Designing a minibinder for a plant leucine-rich repeat protein

The target is the leucine-rich repeat-containing N-terminal plant-type domain-containing protein from Crotalaria pallida.

Target sequence: MGLFLFLQWLLFFAAHLANALNPSIPNDALSLFTFKRFVSSDPLNLLSEWSEKASENLCSWHGVTCGGAGILSSRVTALNVTGLGGGELAPSVGDLSELRVLSIPGNMFSGEIPASLGKLRRLKVLELQGDNILGRVPNEMGYLQPLSFVNLSCNALSGSIPSELYAFTLGHE

Starting binder: MEEERLKIILGKVDREGFKDTVDNIFEKLGVIEKEVEGNKAKLKLKNDIFALIEYDPENRTLTIEFIRRKKKQ

The two are predicted to dock like this:
Amino acid sequence: MGLFLFLQWLLFFAAHLANALNPSIPNDALSLFTFKRFVSSDPLNLLSEWSEKASENLCSWHGVTCGGAGILSSRVTALNVTGLGGGELAPSVGDLSELRVLSIPGNMFSGEIPASLGKLRRLKVLELQGDNILGRVPNEMGYLQPLSFVNLSCNALSGSIPSELYAFTLGHE
Amino acid sequence: MEEERLKIILGKVDREGFKDTVDNIFEKLGVIEKEVEGNKAKLKLKNDIFALIEYDPENRTLTIEFIRRKKKQ
């Protein structure tokens, strides 16, 4: 478990460095494939169709919802997955720039909430309940202006809610 | 009239966590009015913002809901 996840983090950082050398347009399939690589167990085979070879069928992948019309029809707007058997929440989810719903409860995810979720400028709903997530809620979640629902119950989170998360409701900043 | 809302649900919270959350919001956010009754708190903040806080001791959950009337642009 630890060595496997450590290797996945190394691969993510190497891919991130490669992208810095050759910037490209958003690639939601790559972000979701990296999400799958951070999953350590999929006992129900829910993500079996998630592959680089099937990336043209991204919007038909289990748990993946794309926009209904126009330029959003090829962009991921919701991710709904439950019943995975562990891993960590990949930072690449923060690259799904059109995401409005992230609902991944009950997947036994460990580790911390990645700060990259603060990049999800359109996120309205975040559901992480019933996982094993630990650490603090990252301050970067205060950048999520349209956020209207957050469920973090039944995890191992510590510390207080960052005051930055309230910025939306108070006209803060 | 439309409202903007942010709802946050936290787990593994006891009564001290409820009290601490209410006190933290009071201290940091400039509460104008505070009404606490049992497991519930209603805080009126500046700019027509309300915080509704409810503690469920059976499930050890804390629900925090911020509500703001949406301004027309």
């Amino acid at each position: 478990m630890g060595l496997f996840l450590f290797l996945q983090w190394l691969l993510f950082f190497a891919a991130h460095l490669a992208n810095a050398l050759n910037p490209s347009i958003p690639n939601d399939a790559l972000s979701l494939f990296t999400f799958k690589r951070f999953v350590s167990s999929d006992p129900l085979n829910l993500l079996s169709e998630w592959s680089e070879k099937a990336s043209e069928n991204l919007c038909s992948w289990h748990g993946v919802t794309c926009g209904g019309a126009g330029i959003l029809s090829s962009r991921v707007t919701a991710l709904n997955v439950t019943g995975l058997g562990g891993g960590e929440l990949a930072p690449s989810v923060g690259d799904l720039s059109e995401l409005r719903v992230l609902s991944i409860p009950g997947n036994m995810f460990s580790g911390e909430i990645p700060a990259s979720l603060g990049k999800l400028r359109r996120l309205k709903v975040l559901e992480l309940q019933g996982d094993n997530i630990l650490g603090r809620v990252p301050n970067e979640m205060g950048y999520l202006q349209p956020l209207s629902f957050v469920n973090l119950s039944c995890n191992a989170l510590s510390g207080s809610i960052p005051s930055e998360l309230y910025a939306f409701t108070l006209g803060h900043e | 009239m439309e409202e903007e809302r942010l709802k946050i649900i936290l787990g593994k919270v006891d009564r001290e966590g409820f009290k601490d959350t209410v006190d933290n919001i009071f201290e940091k956010l400039g509460v104008i009015e505070k009404e606490v009754e049992g497991n519930k708190a209603k805080l009126k903040l500046k700019n027509d913002i309300f915080a509704l806080i409810e503690y469920d001791p059976e499930n050890r959950t804390l629900t925090i809901e911020f509500i703001r009337r949406k301004k027309k642009q």

Every structure and binding outcome here is computed, not measured.

What does Thr21Ile do to the binder's affinity for the target? Prediction: nothing discernible. Neither the starting design nor this variant in its first helix can be placed reliably on the target, so there are no contacts to compare. The replacement is dropped.

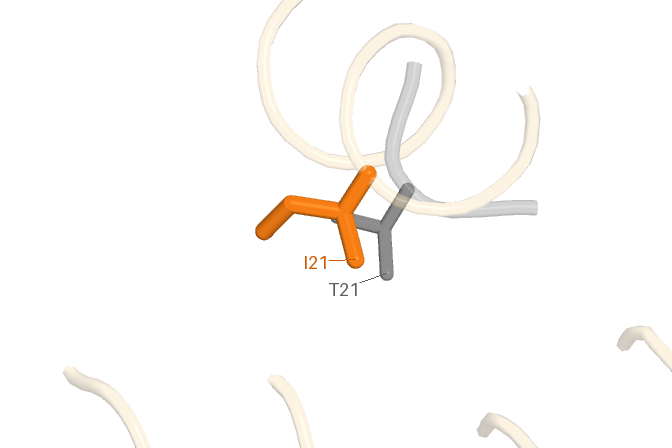
Thr21Ile, with the old side chain gray and the new one orange; target residues, blue in close-ups, are too distant to appear here. Dashes in these pictures mark polar contacts in a single prediction; the text follows the consensus of the predictions, so the two can differ.

Does binding drop with Lys7Ile? Prediction: no, it holds steady. Trading a charge for a branched hydrocarbon in the first strand still leaves the binder without a convincing position. The start remains the best design so far.

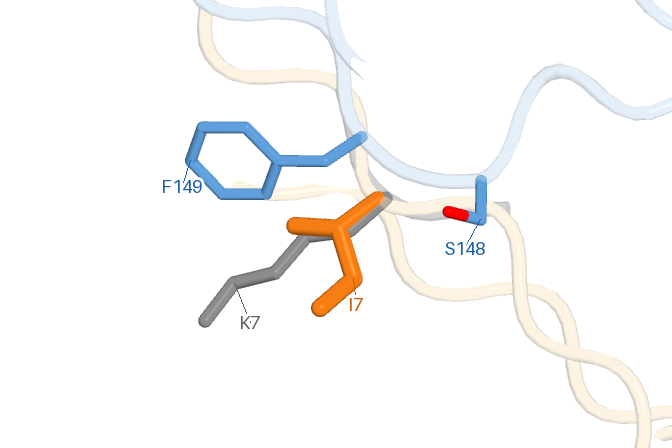
Lys7Ile with target residues Ser148 and Phe149.

Does the Leu10Phe/Asn24Asp variant gain or lose affinity? Prediction: it gains affinity, and a credible complex appears. Phe10, in the binder's first strand, rests against target Leu152, Leu157 and Ile161, while Asp24, in its helix, grazes target Tyr166. A broad aromatic ring plausibly suits that hydrophobic cluster, but neither replacement can be credited alone. Both carry forward.

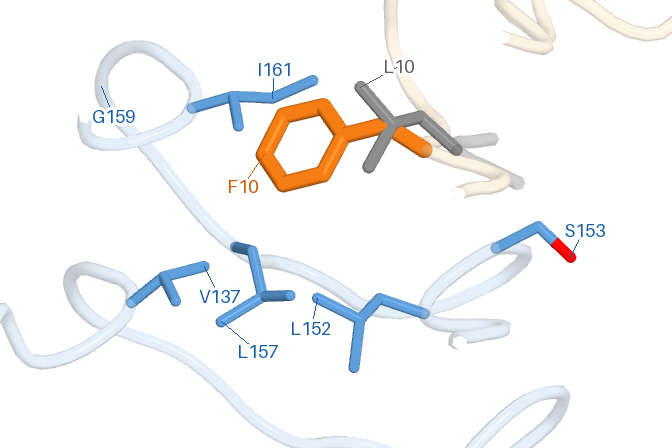
Leu10Phe with target residues including Leu152, Leu157 and Ile161.

Is Phe66Leu tolerated without loss of affinity? Prediction: yes, with affinity about unchanged. Either side chain reaches from the binder's fifth strand to target Tyr166, suggesting that this contact does not require a ring here. With nothing gained, Phe66 stays.

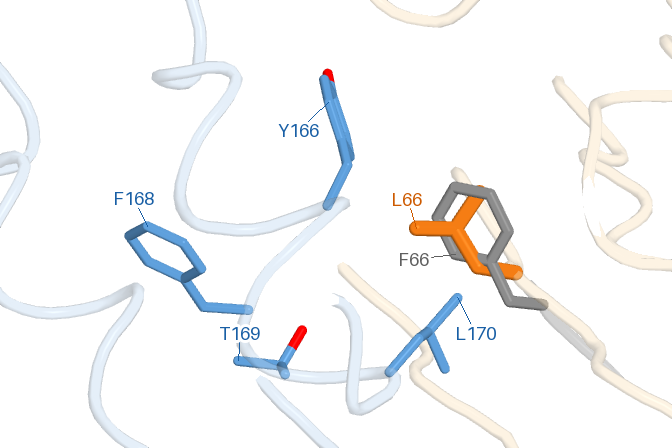
Phe66Leu with target Tyr166, Phe168, Thr169 and Leu170.

Is binding worse or better with Ile8Leu/Asp24Glu? Prediction: far worse. Beforehand, Ile8 in the binder's first strand lies against target Val150 and Leu165, and binder Asp24 brushes target Tyr166. Afterward, no reliable complex emerges. Both replacements preserve chemical character, so branching or length may matter, though either could be responsible. Both are discarded.

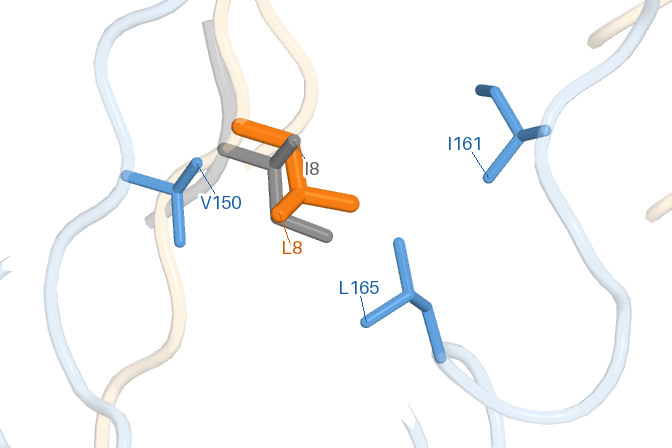
Ile8Leu with target Val150, Ile161 and Leu165.

How does Ile64Tyr affect affinity? Prediction: affinity increases. In the binder's fifth strand, isoleucine only skims target Ile161 and Tyr166, whereas tyrosine settles against Ile161. The binder's Leu6, Ile8 and Phe10 also gain contacts with target Tyr166, Ile161 and Ser160, respectively, so the larger side chain may help seat the first strand. This becomes the best design so far.

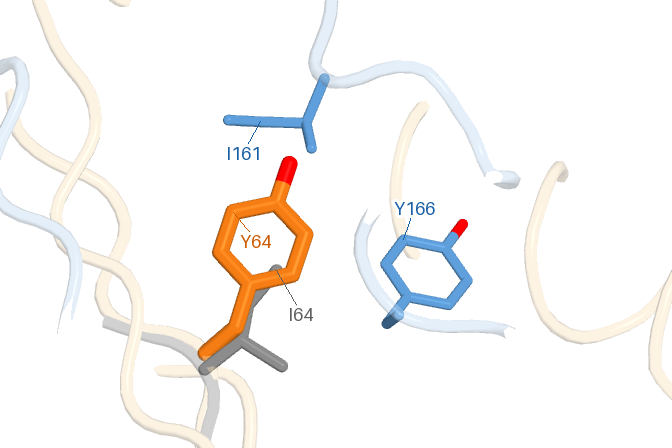
Ile64Tyr with target Ile161 and Tyr166.

Does binding drop when Lys7Ile is made in this design? Prediction: no, it stays level. Both residues lean on target Phe149 and form backbone hydrogen bonds with target Ser148 and Val150. Such strand pairing uses main-chain atoms, which probably explains the indifference. The binder keeps Lys7.

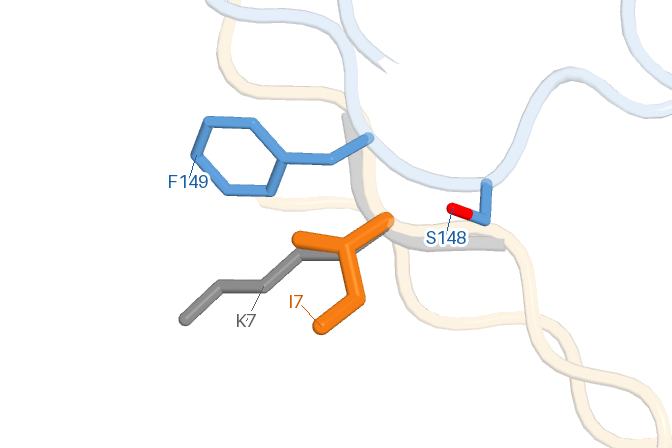
Lys7Ile beside target Ser148 and Phe149.

Does the Tyr64Asp variant gain or lose affinity? Prediction: it loses a great deal. Tyrosine covers target Ile161, but with aspartate the binder has no dependable placement. A short, charged side chain is likely a poor partner for that nonpolar surface, since burying it means stripping away water. Binder Tyr64 stays.

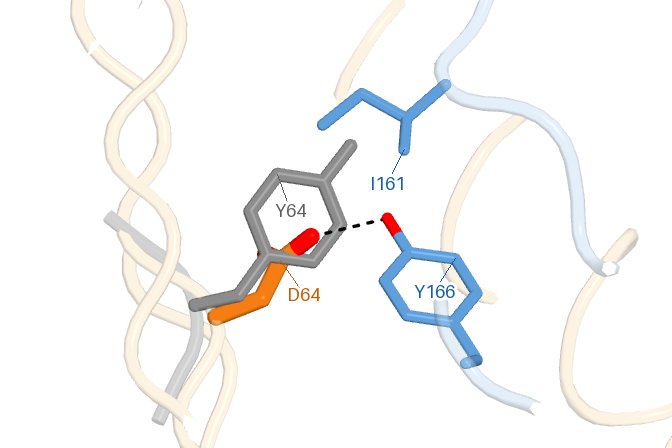
Tyr64Asp with target Ile161 and Tyr166.

Is Leu6Gln/Gly11Tyr tolerated? Prediction: no, affinity falls sharply, and the complex becomes uncertain. Beforehand, Leu6 in the binder's first strand meets target Leu147, Ser148, Tyr166 and Thr169, while Gly11, in the following loop, lightly touches target Leu152, Ser153 and Asn155. Added polarity at the first site or bulk at the second could be to blame. Neither replacement is kept.

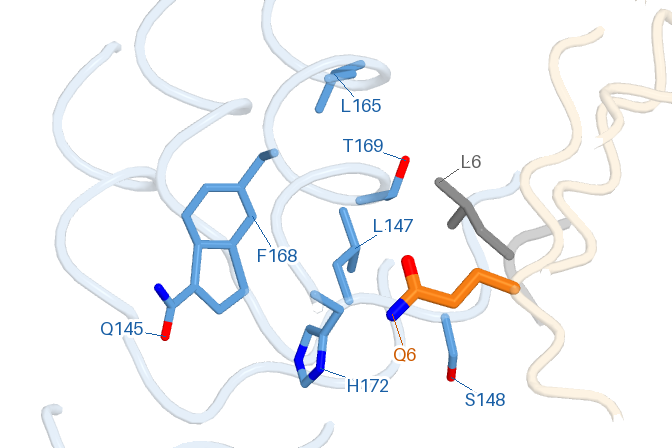
Leu6Gln with target residues including Leu147, Ser148 and Thr169.

Is binding worse or better with Leu6Phe? Prediction: worse. Phenylalanine retains leucine's partners and adds target Val150 and Leu165, so the contacts alone do not explain the loss. The ring may crowd a space already served by binder Ile8. Leucine stays.

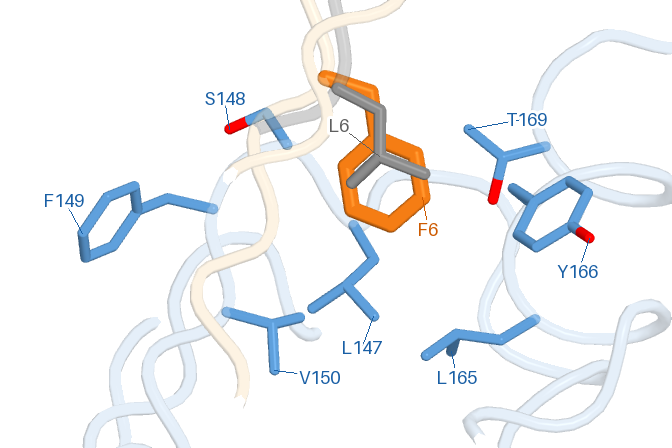
Leu6Phe with target residues including Leu147, Val150 and Leu165.

What effect does Ile49Ala have on affinity? Prediction: a large increase. This position in the binder's fourth strand switches from target Leu170 to Thr169. Binder Asp24 and Lys28 now press against target Tyr166, and binder Phe10 reaches target Gly159, although binder Leu6 lets go of target Tyr166 and Thr169. Removing bulk may let the target's helix fit more comfortably. This is now the best design so far.

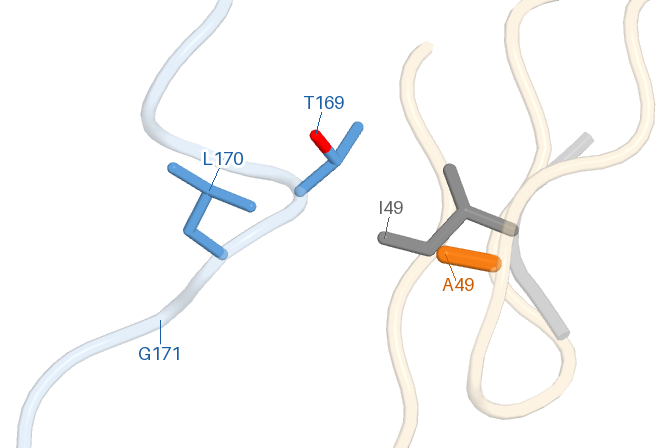
Ile49Ala with target Thr169, Leu170 and Gly171.

Does binding drop with Lys28Gln/Arg68Ile? Prediction: yes, steeply. In the binder's helix, Lys28 lies along target Ser163 and Tyr166, whereas glutamine only hydrogen-bonds to Ser163. In its fifth strand, Arg68 contacts target Phe168 and Gly171 and hydrogen-bonds to the Phe168 backbone. Isoleucine's side chain cannot make that bond and meets target Thr169 and Leu170 instead. Among other shifts, binder Asp24 loses a hydrogen bond to target Tyr166. The lost bonds may matter, but neither replacement is tested alone, and both are dropped.

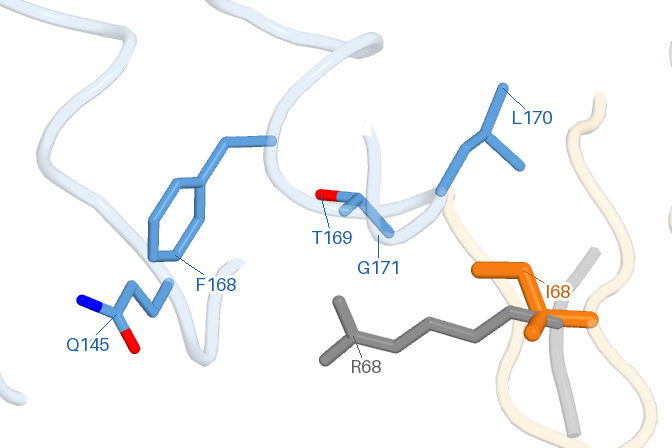
Arg68Ile with target residues including Phe168, Thr169 and Leu170.

With Ala49 in place, does the binder gain or lose affinity from Lys7Ile? Prediction: neither. The backbone bonds to target Ser148 and Val150 persist, as does the contact with target Phe149, so the charge again seems dispensable. The design stays as it is.

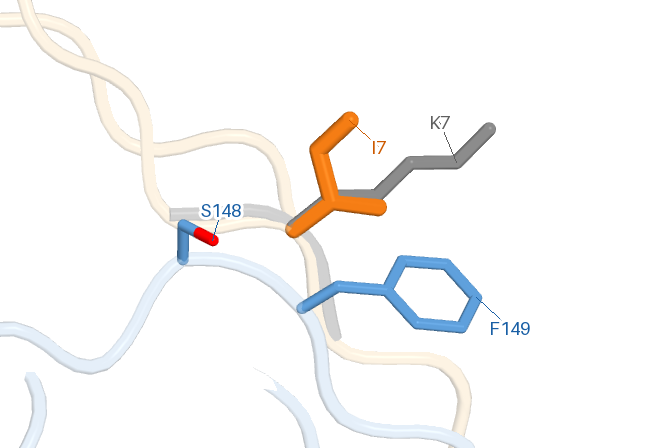
Lys7Ile near target Ser148 and Phe149.

Is Glu4Arg tolerated without loss of affinity? Prediction: no, affinity declines. Glutamate, early in the binder's first strand, hardly reaches target Phe168. Arginine rests on it and hydrogen-bonds to the backbone of target Gln145. However, binder Asp24 and Lys28 lose their packing against target Tyr166, and binder Leu6 leaves target Phe168. These losses may outweigh the gains, which include contacts with target Thr169 and Leu170. Glutamate stays.

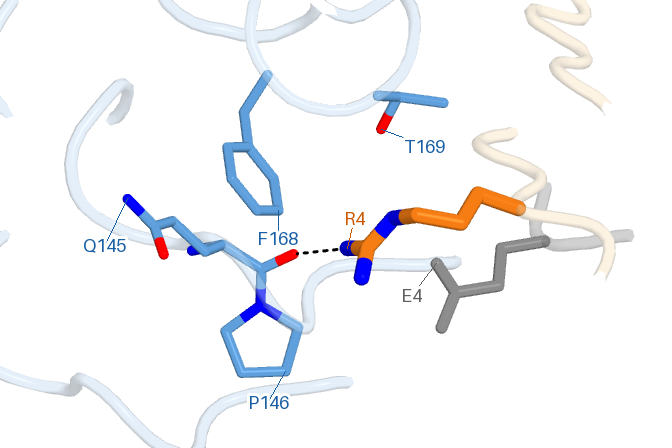
Glu4Arg with target Gln145, Pro146, Phe168 and Thr169.

Is binding worse or better with Gly11Ile? Prediction: much worse. The binder's loop glycine just brushes target Leu152, Ser153 and Leu157, and with isoleucine no trustworthy arrangement is found. The loop may need glycine's small size or backbone freedom, which would also fit the earlier trial containing Gly11Tyr. Glycine is retained.

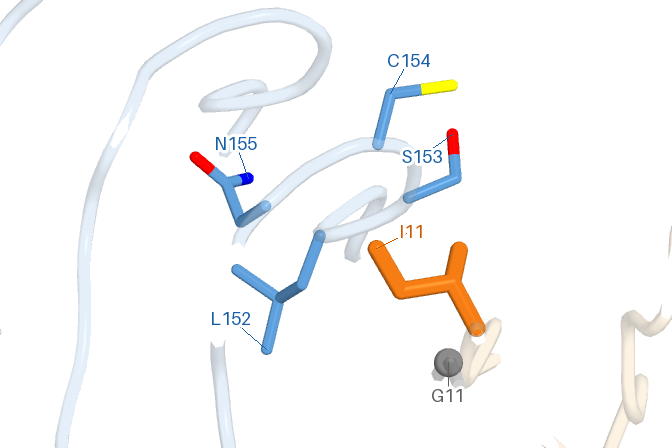
Gly11Ile with target Leu152, Ser153, Cys154 and Asn155.

How does Tyr64Phe affect affinity? Prediction: affinity decreases greatly. The ring still meets target Ile161, but binder Phe10 loses target Gly159 and Ser160, and binder Asp24 loses its hydrogen bond to target Tyr166. Tyrosine's hydroxyl appears to matter, though its direct contacts do not show why. Tyrosine stays.

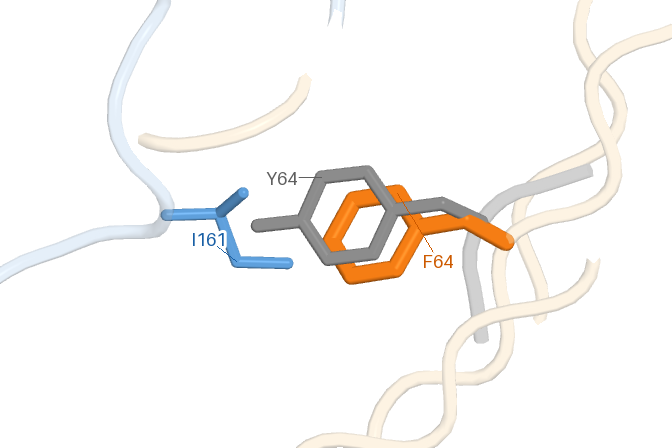
Tyr64Phe with target Ile161.

Does binding drop with Lys7Ile/Leu45Met? Prediction: no, it holds about steady. Binder position 7 keeps its usual contacts, and methionine in the third strand meets target Thr169 as leucine does. Binder Asn47 gains a hydrogen bond to that threonine's backbone while binder Phe10 loses target Leu152, perhaps an even trade. Neither replacement is adopted.

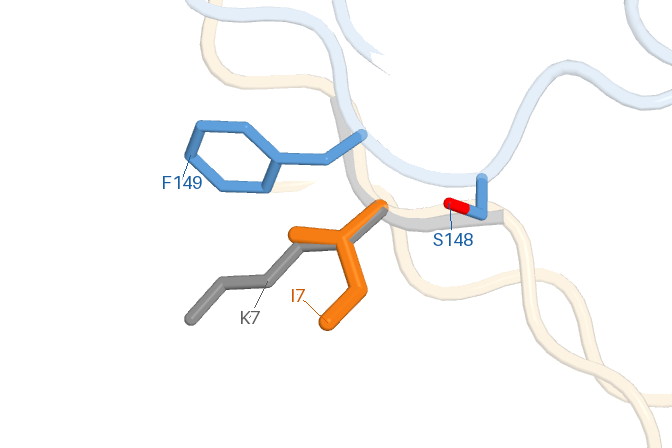
Lys7Ile alongside target Ser148 and Phe149.

The best design overall carries Leu10Phe/Asn24Asp/Ile49Ala/Ile64Tyr. It has a confidently modelled interface and is predicted to bind far better than the start.

Final binder: MEEERLKIIFGKVDREGFKDTVDDIFEKLGVIEKEVEGNKAKLKLKNDAFALIEYDPENRTLTYEFIRRKKKQ

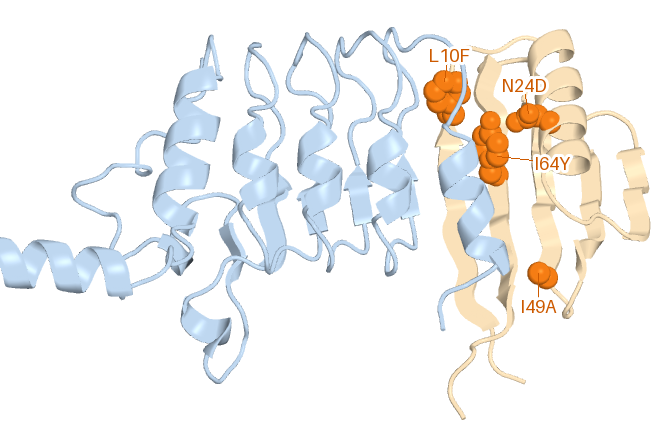
The final complex, with the target pale blue, the binder pale orange and the side chains that differ from the start as orange spheres.

For this target, the predictions favor a binder strand that pairs with target Ser148, Val150 and Leu152 through the backbone of binder positions 7 and 9. Position 7 accepts lysine or isoleucine. Around it, the binder's favored side chains are hydrophobic: Leu6 against target Leu147 and Phe168, Ile8 against target Val150, Ile161 and Leu165, and an aromatic Phe10 among target Leu152, Leu157 and Ile161. Glycine is preferred just after the strand.

Elsewhere on the binder, they favor tyrosine at 64 against target Ile161, a small residue at 49 beside target Thr169, and hydrophobic side chains at 45 and 66. The best model also has binder Asp24 and Lys28 engaging target Tyr166, and binder Arg68 bonding to the backbone of target Phe168.

The predictions argue against extra bulk at binder positions 6, 11 and 49, aspartate or phenylalanine at 64, and arginine at 4. They also caution against chasing local contacts, since a side chain can touch more of the target while the design's expected affinity falls.